Editing a nanobody against an LpdD-like domain

The nanobody covered a mostly helical surface of the LpdD-like chaperone-like domain-containing protein from Lactobacillus equicursoris, where a nonpolar patch lay among charged side chains. Every structure and every verdict on binding here was computed, and none was measured.

Target: MGREIVKQFKVSMAGYTITAVVHRLNRDLVVLLYGGDLPHVGSVLCYDKASEEKTEVNYYSHDGRYHKDIIIARVFFEKIKHTLPGNLNLTAGVHIDGISQEQIKAAPVMTEKLAEQVTDWLKKEAGNFKDPQYTSHFK

Starting nanobody: EVQLVESGGGVVQPGGSLRLSCVASRIPWSLLMLAWYRQTPGNQRDWLATIGLLGNINYADSVKGRFTVSRDNAKNTVYLQMNSLRPEDTALYYCRDKILEYWGQGTLVTVSS

A model of the two together, with the target as the first chain:
């Protein structure tokens, strides 16, 4: 049967939208989170399901303030972590020129709402995975 | 500067109860996605539970039904209610903000007969 392997989710608050584009590669997910007026690559979060290890890459800000993108990535990840059927690659890039305090406060909430939608979608697709065939030689 | 302070640890008999508190300073409640961990000597910290920004809670299987998380946004405080305590629950208990990745200093719980 036809099964979506790419799906979009959107949440709008405080006059802007954050979009999650989710590509399912069997058990693994590749997710792009973006919003605002200048899409970019601000943070990358990778999760290895087998080892349960998380790795993060942040693109540096000269002023030393923490980046909204890593906050967004972490909110999304922590919400879906226990539903993930496999590995995750997550890229986050939300930018609004002249962002307001209301918009700053909305971003984590919008992201958690997006993650809830993705979680619900993943539960509906549970049991439709195919395990890969591996060799016993890893080098 | 961000600060997390745990309290409420102590000595309790098996079957007893304790409530731990984690008070957060300089973290807005809207960024307070808080997790509880515990650690025994010689081991890594074990995740117990996480409360999300919308109030949804995930628990580790080892504590489901015995431990409950709640929050008081007016006090910027997250609680861990521990019931039916067992000797293996003896540990140093930590809270951590998962978004800003700060740790508290921990509070000791000893369950002994």
């Amino acid at each position: 049967m036809g099964r979506e392997i790419v799906k979009q989710f959107k949440v709008s608050m405080a006059g802007y939208t954050i979009t999650a584009v989710v590509h399912r590669l069997n058990r693994d997910l590749v997710v792009l989170l973006y919003g605002g007026d200048l899409p970019h690559v601000g943070s990358v979060l990778c999760y290895d399901k087998a080892s349960e290890e998380k790795t993060e890459v942040n693109y540096y800000s000269h002023d030393g303030r923490y980046h909204k993108d890593i906050i967004i990535a972490r909110v999304f990840f922590e919400k879906i972590k226990h539903t993930l059927p496999g590995n995750l690659n997550l890229t986050a890039g939300v930018h609004i020129d002249g962002i307001s305090q209301e918009q700053i406060k909305a971003a984590p909430v919008m992201t958690e709402k997006l993650a809830e939608q993705v979680t619900d979608w993943l539960k509906k697709e549970a049991g439709n995975f195919k395990d890969p065939q591996y060799t016993s030689h890893f080098k | 500067e961000v600060q997390l302070v745990e309290s409420g640890g102590g000595v309790v008999q098996p079957g007893g109860s304790l409530r731990l508190s984690c008070v957060a300073s300089r973290i807005p409640w809207s960024l307070l996605m808080l997790a509880w961990y515990r650690q025994t000597p010689g081991n890594q910290r074990d995740w117990l539970a996480t409360i999300g920004l919308l109030g949804n809670i995930n628990y580790a299987d080892s504590v489901k039904g015995r431990f409950t998380v709640s929050r008081d946004n007016a006090k910027n405080t997250v609680y861990l209610q521990m019931n039916s305590l067992r000797p293996e629950d003896t540990a140093l208990y930590y809270c951590r903000d998962k978004i800003l990745e700060y740790w508290g200093q921990g509070t000791l719980v000893t369950v002994s007969s």

Residues are numbered sequentially along each chain, without an antibody numbering scheme. The target's nonpolar patch included I71, V75 and P108, bordered by R74, E78 and E112. Each design was made from the incumbent, the best design so far, and compared with it.

1. N58G, in the binder's CDR2, came out behind in the prediction. N58 had rested against the target's H82, whereas the glycine variant had no reliable pose. Removing the side chain probably cost that contact and may have loosened the backbone.

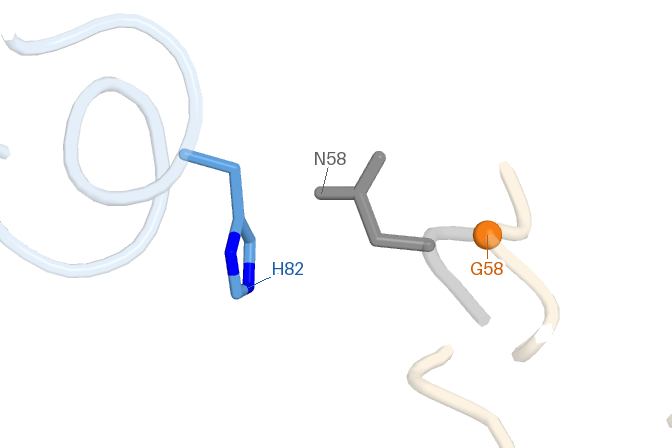
N58G beside target H82, with the old side chain gray, the new one orange and target residues blue. Throughout, dashed lines are the polar contacts of just the one model drawn; the discussion ignores those that don't recur across predictions.

2. K98Y, in CDR3, also finished behind. K98 had lain against the target's E78 and formed a salt bridge with it. Tyrosine is bulky and uncharged, so the loss of that pairing may explain why the variant could not be placed with confidence.

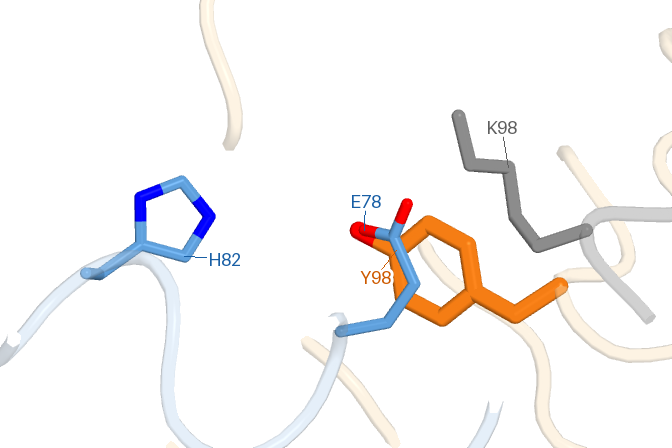
K98Y with target E78 and H82.

3. Together, L53T and K98E trailed the incumbent. In CDR2, L53 had packed against the target's V75, P108 and E112, with a backbone hydrogen bond to E112. Threonine offered less nonpolar surface, while glutamate at 98 would face the like-charged target E78. Either edit could have caused the uncertain pose.

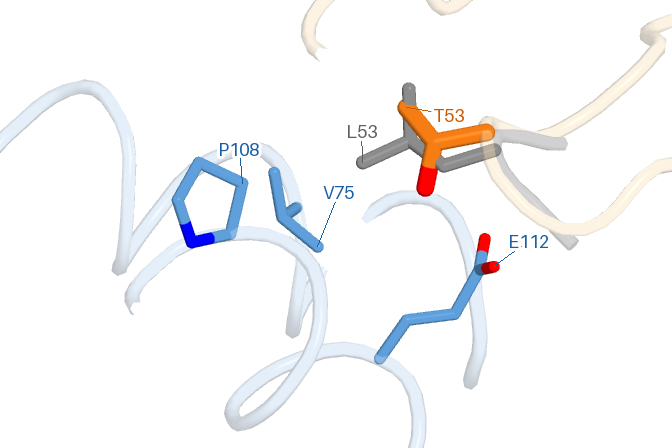
L53T laid onto the earlier pose, with target V75, P108 and E112.

4. The prediction put N56Q with E101S behind. N56 in CDR2 had hydrogen-bonded to the target's E116, and E101 in CDR3 had formed salt bridges with the target's K54 and R74. Glutamine lengthened one side chain and serine removed the other's charge. No dependable pose emerged, and their effects could not be separated.

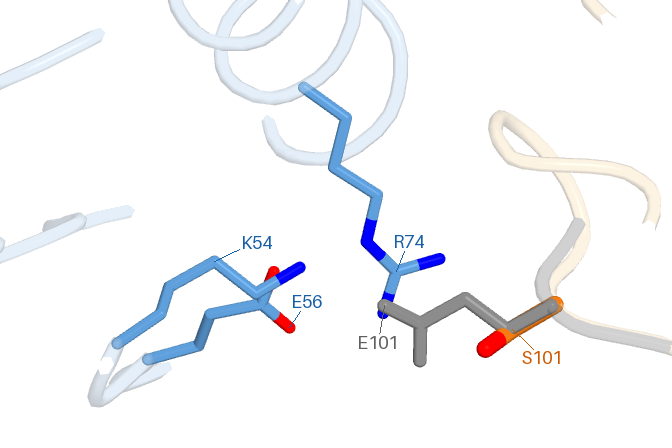
E101S laid onto the earlier pose, with target K54, E56 and R74.

5. L54W combined with N56G fell behind as well. The binder's L54 had lain against the target's E112 and K113, with a backbone hydrogen bond to E112. Tryptophan might have crowded this site, and glycine could not keep the side-chain bond to target E116. The model gave no trustworthy placement to distinguish these explanations.

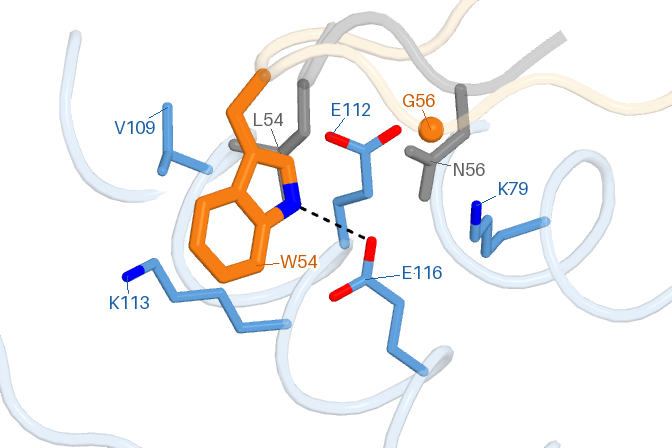
L54W and N56G with target K79, V109, E112, K113 and E116.

6. E101A came out behind. Alanine could not replace the salt bridges to the target's K54 and R74, and the binder's position became uncertain. The edit also removed a possible repulsion from the target's nearby E56, which suggests that the two attractions were worth more than that relief.

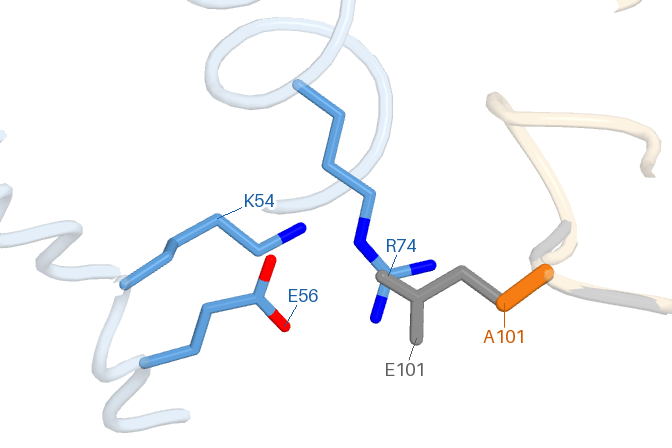
E101A laid onto the earlier pose, with target K54, E56 and R74.

7. With L53W, the design again ended up behind. Leucine had fitted against the target's V75, P108 and E112, but tryptophan yielded no convincing pose. Nonpolar character alone seemed insufficient, perhaps because the large, rigid ring did not fit the space.

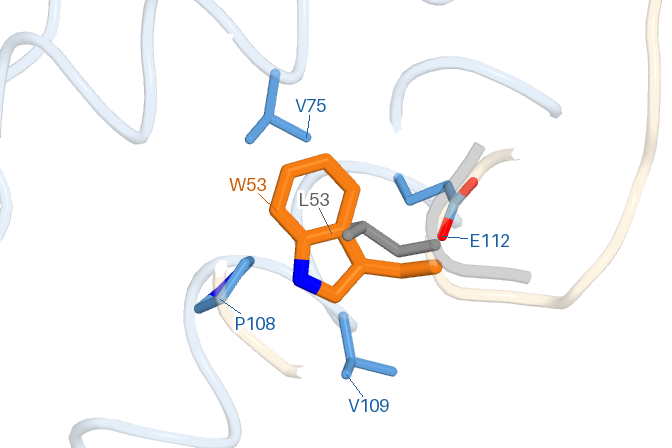
L53W with target V75, P108, V109 and E112.

8. M33I, in CDR1, left the design behind the incumbent. Methionine had reached the target's V75 and E78, whereas the variant had no secure placement. Isoleucine is shorter and branches next to the backbone, so it may have lacked the necessary reach.

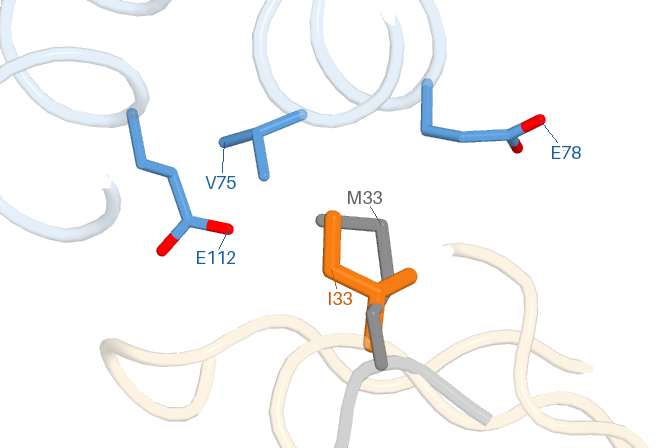
M33I with target V75, E78 and E112.

9. I99D, in CDR3, ranked behind in the prediction. I99 had nestled against the target's I71, R74 and V75, and its backbone had hydrogen-bonded to R74. Aspartate might in principle pair with that arginine, but no credible pose resulted. Placing a charge against two nonpolar residues was probably too costly.

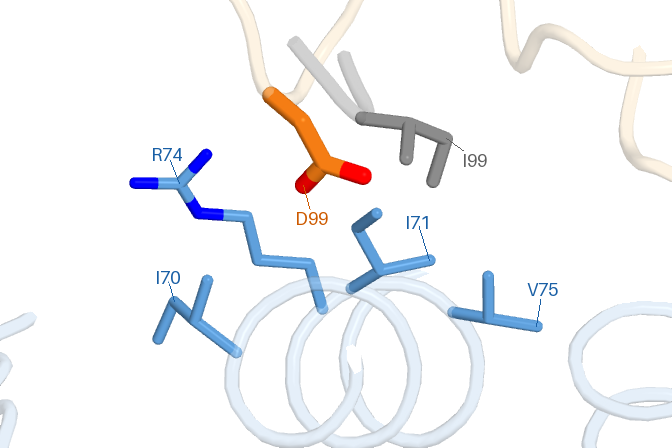
I99D laid onto the earlier pose, with target I70, I71, R74 and V75.

10. The pair L53H and L54W came out behind. Both leucines had packed on the target around E112 and bonded to it through their backbones. Two rings, one of them polar, may have disturbed this close fit. With the pose unresolved, neither edit could be singled out.

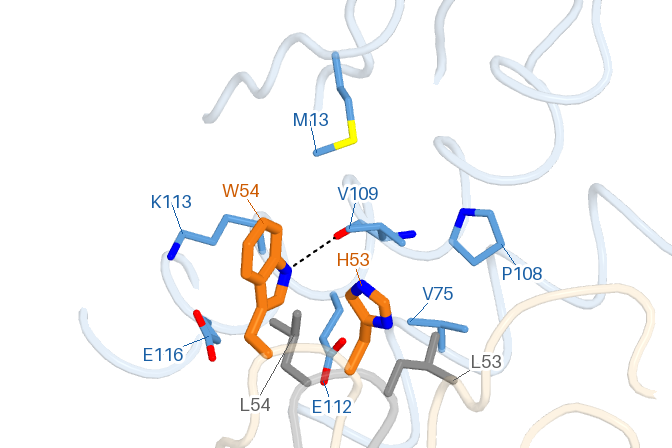
L53H and L54W with target M13, V75, P108, V109, E112, K113 and E116.

11. I99L also landed behind. Leucine matches isoleucine in size and nonpolar character, yet the fit against the target's I71, R74 and V75 gave way to an unreliable pose. The site therefore appeared sensitive to where the side chain branched.

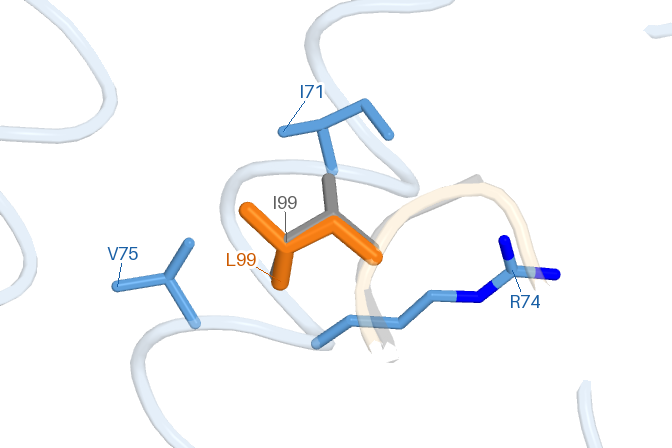
I99L with target I71, R74 and V75.

12. L53I came out ahead in the prediction and became the incumbent. Isoleucine kept the contacts with the target's V75, P108 and E112, including the backbone hydrogen bond, and added V109. Elsewhere, the binder's L100 gained contact with target I71, while its L31 and framework W47 lost contact with target P108 and H82, respectively. The different branching probably suited the nonpolar patch and allowed the binder to settle differently.

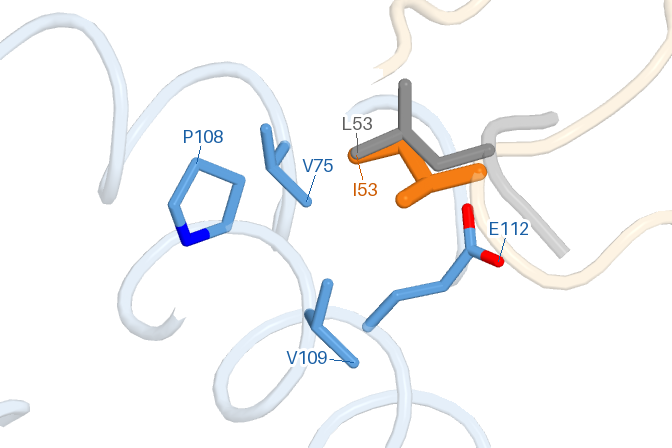
L53I with target V75, P108, V109 and E112.

13. W29M, in CDR1, fell far behind the new incumbent. Tryptophan had lain against the target's I71 and I104, but the methionine variant could not be positioned reliably. A thin, flexible chain presumably could not cover the two isoleucines as the broad ring had.

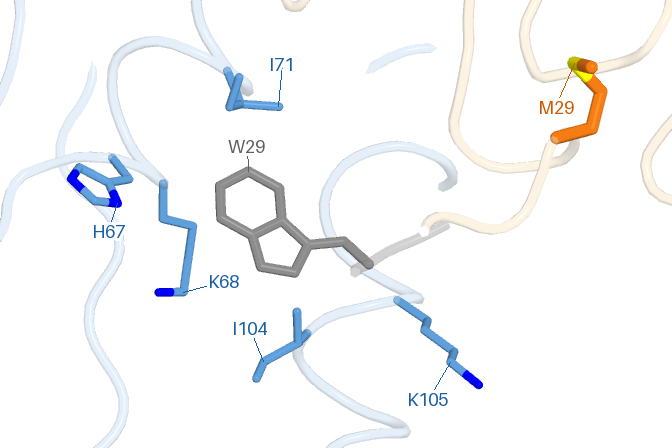
W29M laid onto the earlier pose, with target H67, K68, I71, I104 and K105.

14. The prediction placed G55Y, in CDR2, far behind. G55 had made no lasting contact with the target, so lost contacts did not explain the variant's uncertain pose. Glycine may have permitted a backbone turn that held the neighboring binder residues I53 and L54 in place.

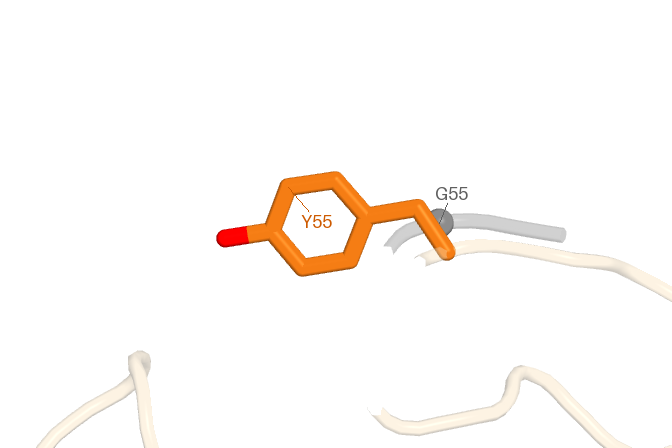
G55Y laid onto the earlier pose, with no target residue close enough to be drawn.

15. M33F moved ahead and was carried forward with L53I. In the incumbent, methionine had touched only the target's E78, whereas phenylalanine touched both E78 and K79. Its flat ring could plausibly lie along the carbon portions of these charged side chains, with a reach that the isoleucine of design 8 lacked.

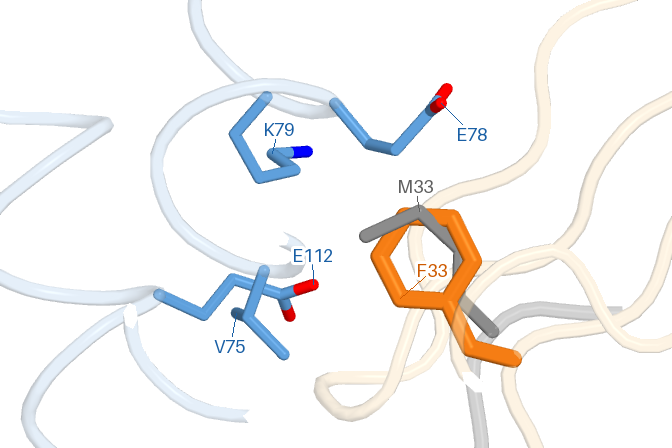
M33F with target V75, E78, K79 and E112.

16. K98E, this time alone, came out far behind. Lysine had kept its salt bridge to the target's E78 despite lying near the positive target K81. Glutamate might have suited K81, but the model found no firm pose. As with tyrosine in design 2, losing the E78 pairing was the likely cause, here compounded by repulsion.

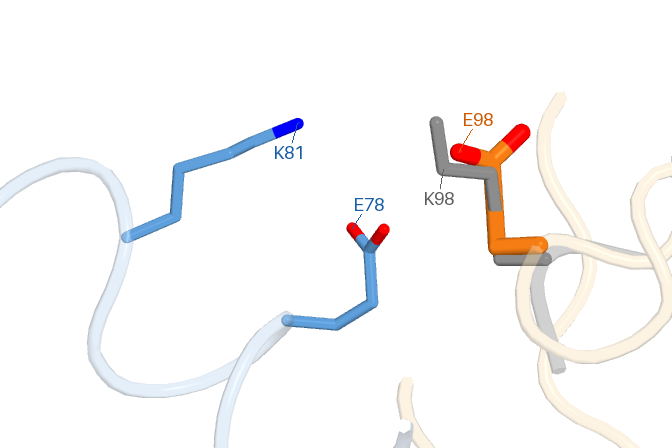
K98E laid onto the earlier pose, with target E78 and K81.

17. I99D, repeated on the current incumbent, finished far behind. I99 now touched the target's E78 as well as I71, R74 and V75, and the aspartate variant again lacked a dependable pose. It would have given up nonpolar packing and brought a negative charge near E78.

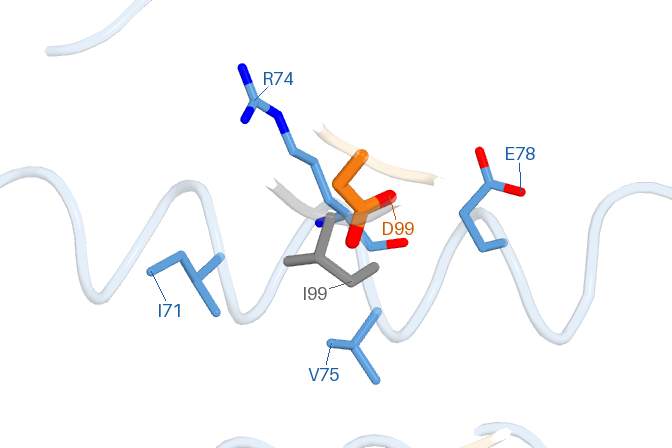
I99D laid onto the earlier pose, with target I71, R74, V75 and E78.

18. G52S with N58R, both in CDR2, came out far ahead in the prediction, and both were kept. G52 had only grazed the target's E112, whereas serine hydrogen-bonded to it. N58 no longer had a steady contact, but the longer arginine lay against target H82 and hydrogen-bonded to it. The binder's W29 also gained a hydrogen bond to the backbone of target I104, and its L54 reached target E116. The new polar contacts probably helped, though neither edit could be credited alone.

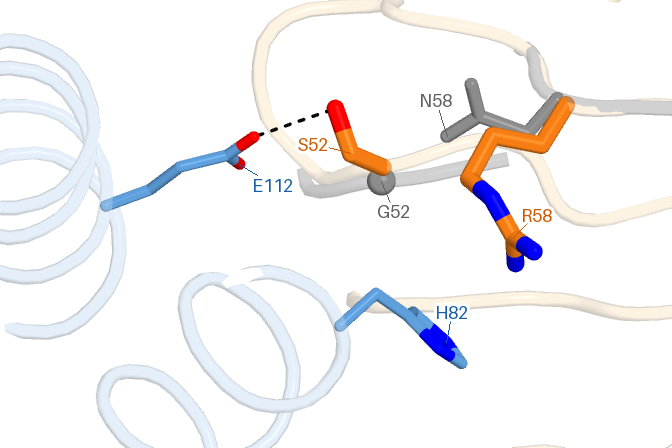
G52S and N58R with target H82 and E112.

Design 18 was the best overall, carrying M33F, G52S, L53I and N58R. It came out far ahead of the starting nanobody, with a confidently predicted interface.

Final nanobody: EVQLVESGGGVVQPGGSLRLSCVASRIPWSLLFLAWYRQTPGNQRDWLATISILGNIRYADSVKGRFTVSRDNAKNTVYLQMNSLRPEDTALYYCRDKILEYWGQGTLVTVSS

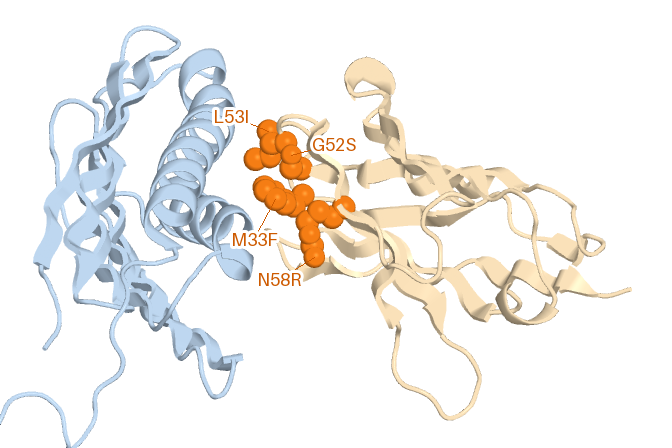
The final complex, with the target pale blue, the binder pale orange and side chains that differ from the start as orange spheres.

The predictions favored a binder that covered the target's nonpolar patch with closely fitting side chains: tryptophan at 29 against I71, I104 and P108, isoleucine at 53 against V75, P108 and V109, and isoleucine at 99 against I71, R74 and V75. At the edges, they favored phenylalanine at 33 along target E78 and K79, and the best design retained leucine at 54 along target E112, K113 and E116.

Around that core, the predictions favored a positive side chain at binder position 98 for target E78 and a negative one at 101 for target K54 and R74. As a pair, they also favored a small hydrogen-bond donor at 52 for target E112 and a long one at 58 for target H82. They argued against removing either charge, putting aspartate at 99 or tryptophan at 53, shrinking 29 or 58, and placing a bulky residue at 55. Even swapping leucine and isoleucine mattered at 53 and 99, so shape appeared to count as much as chemistry.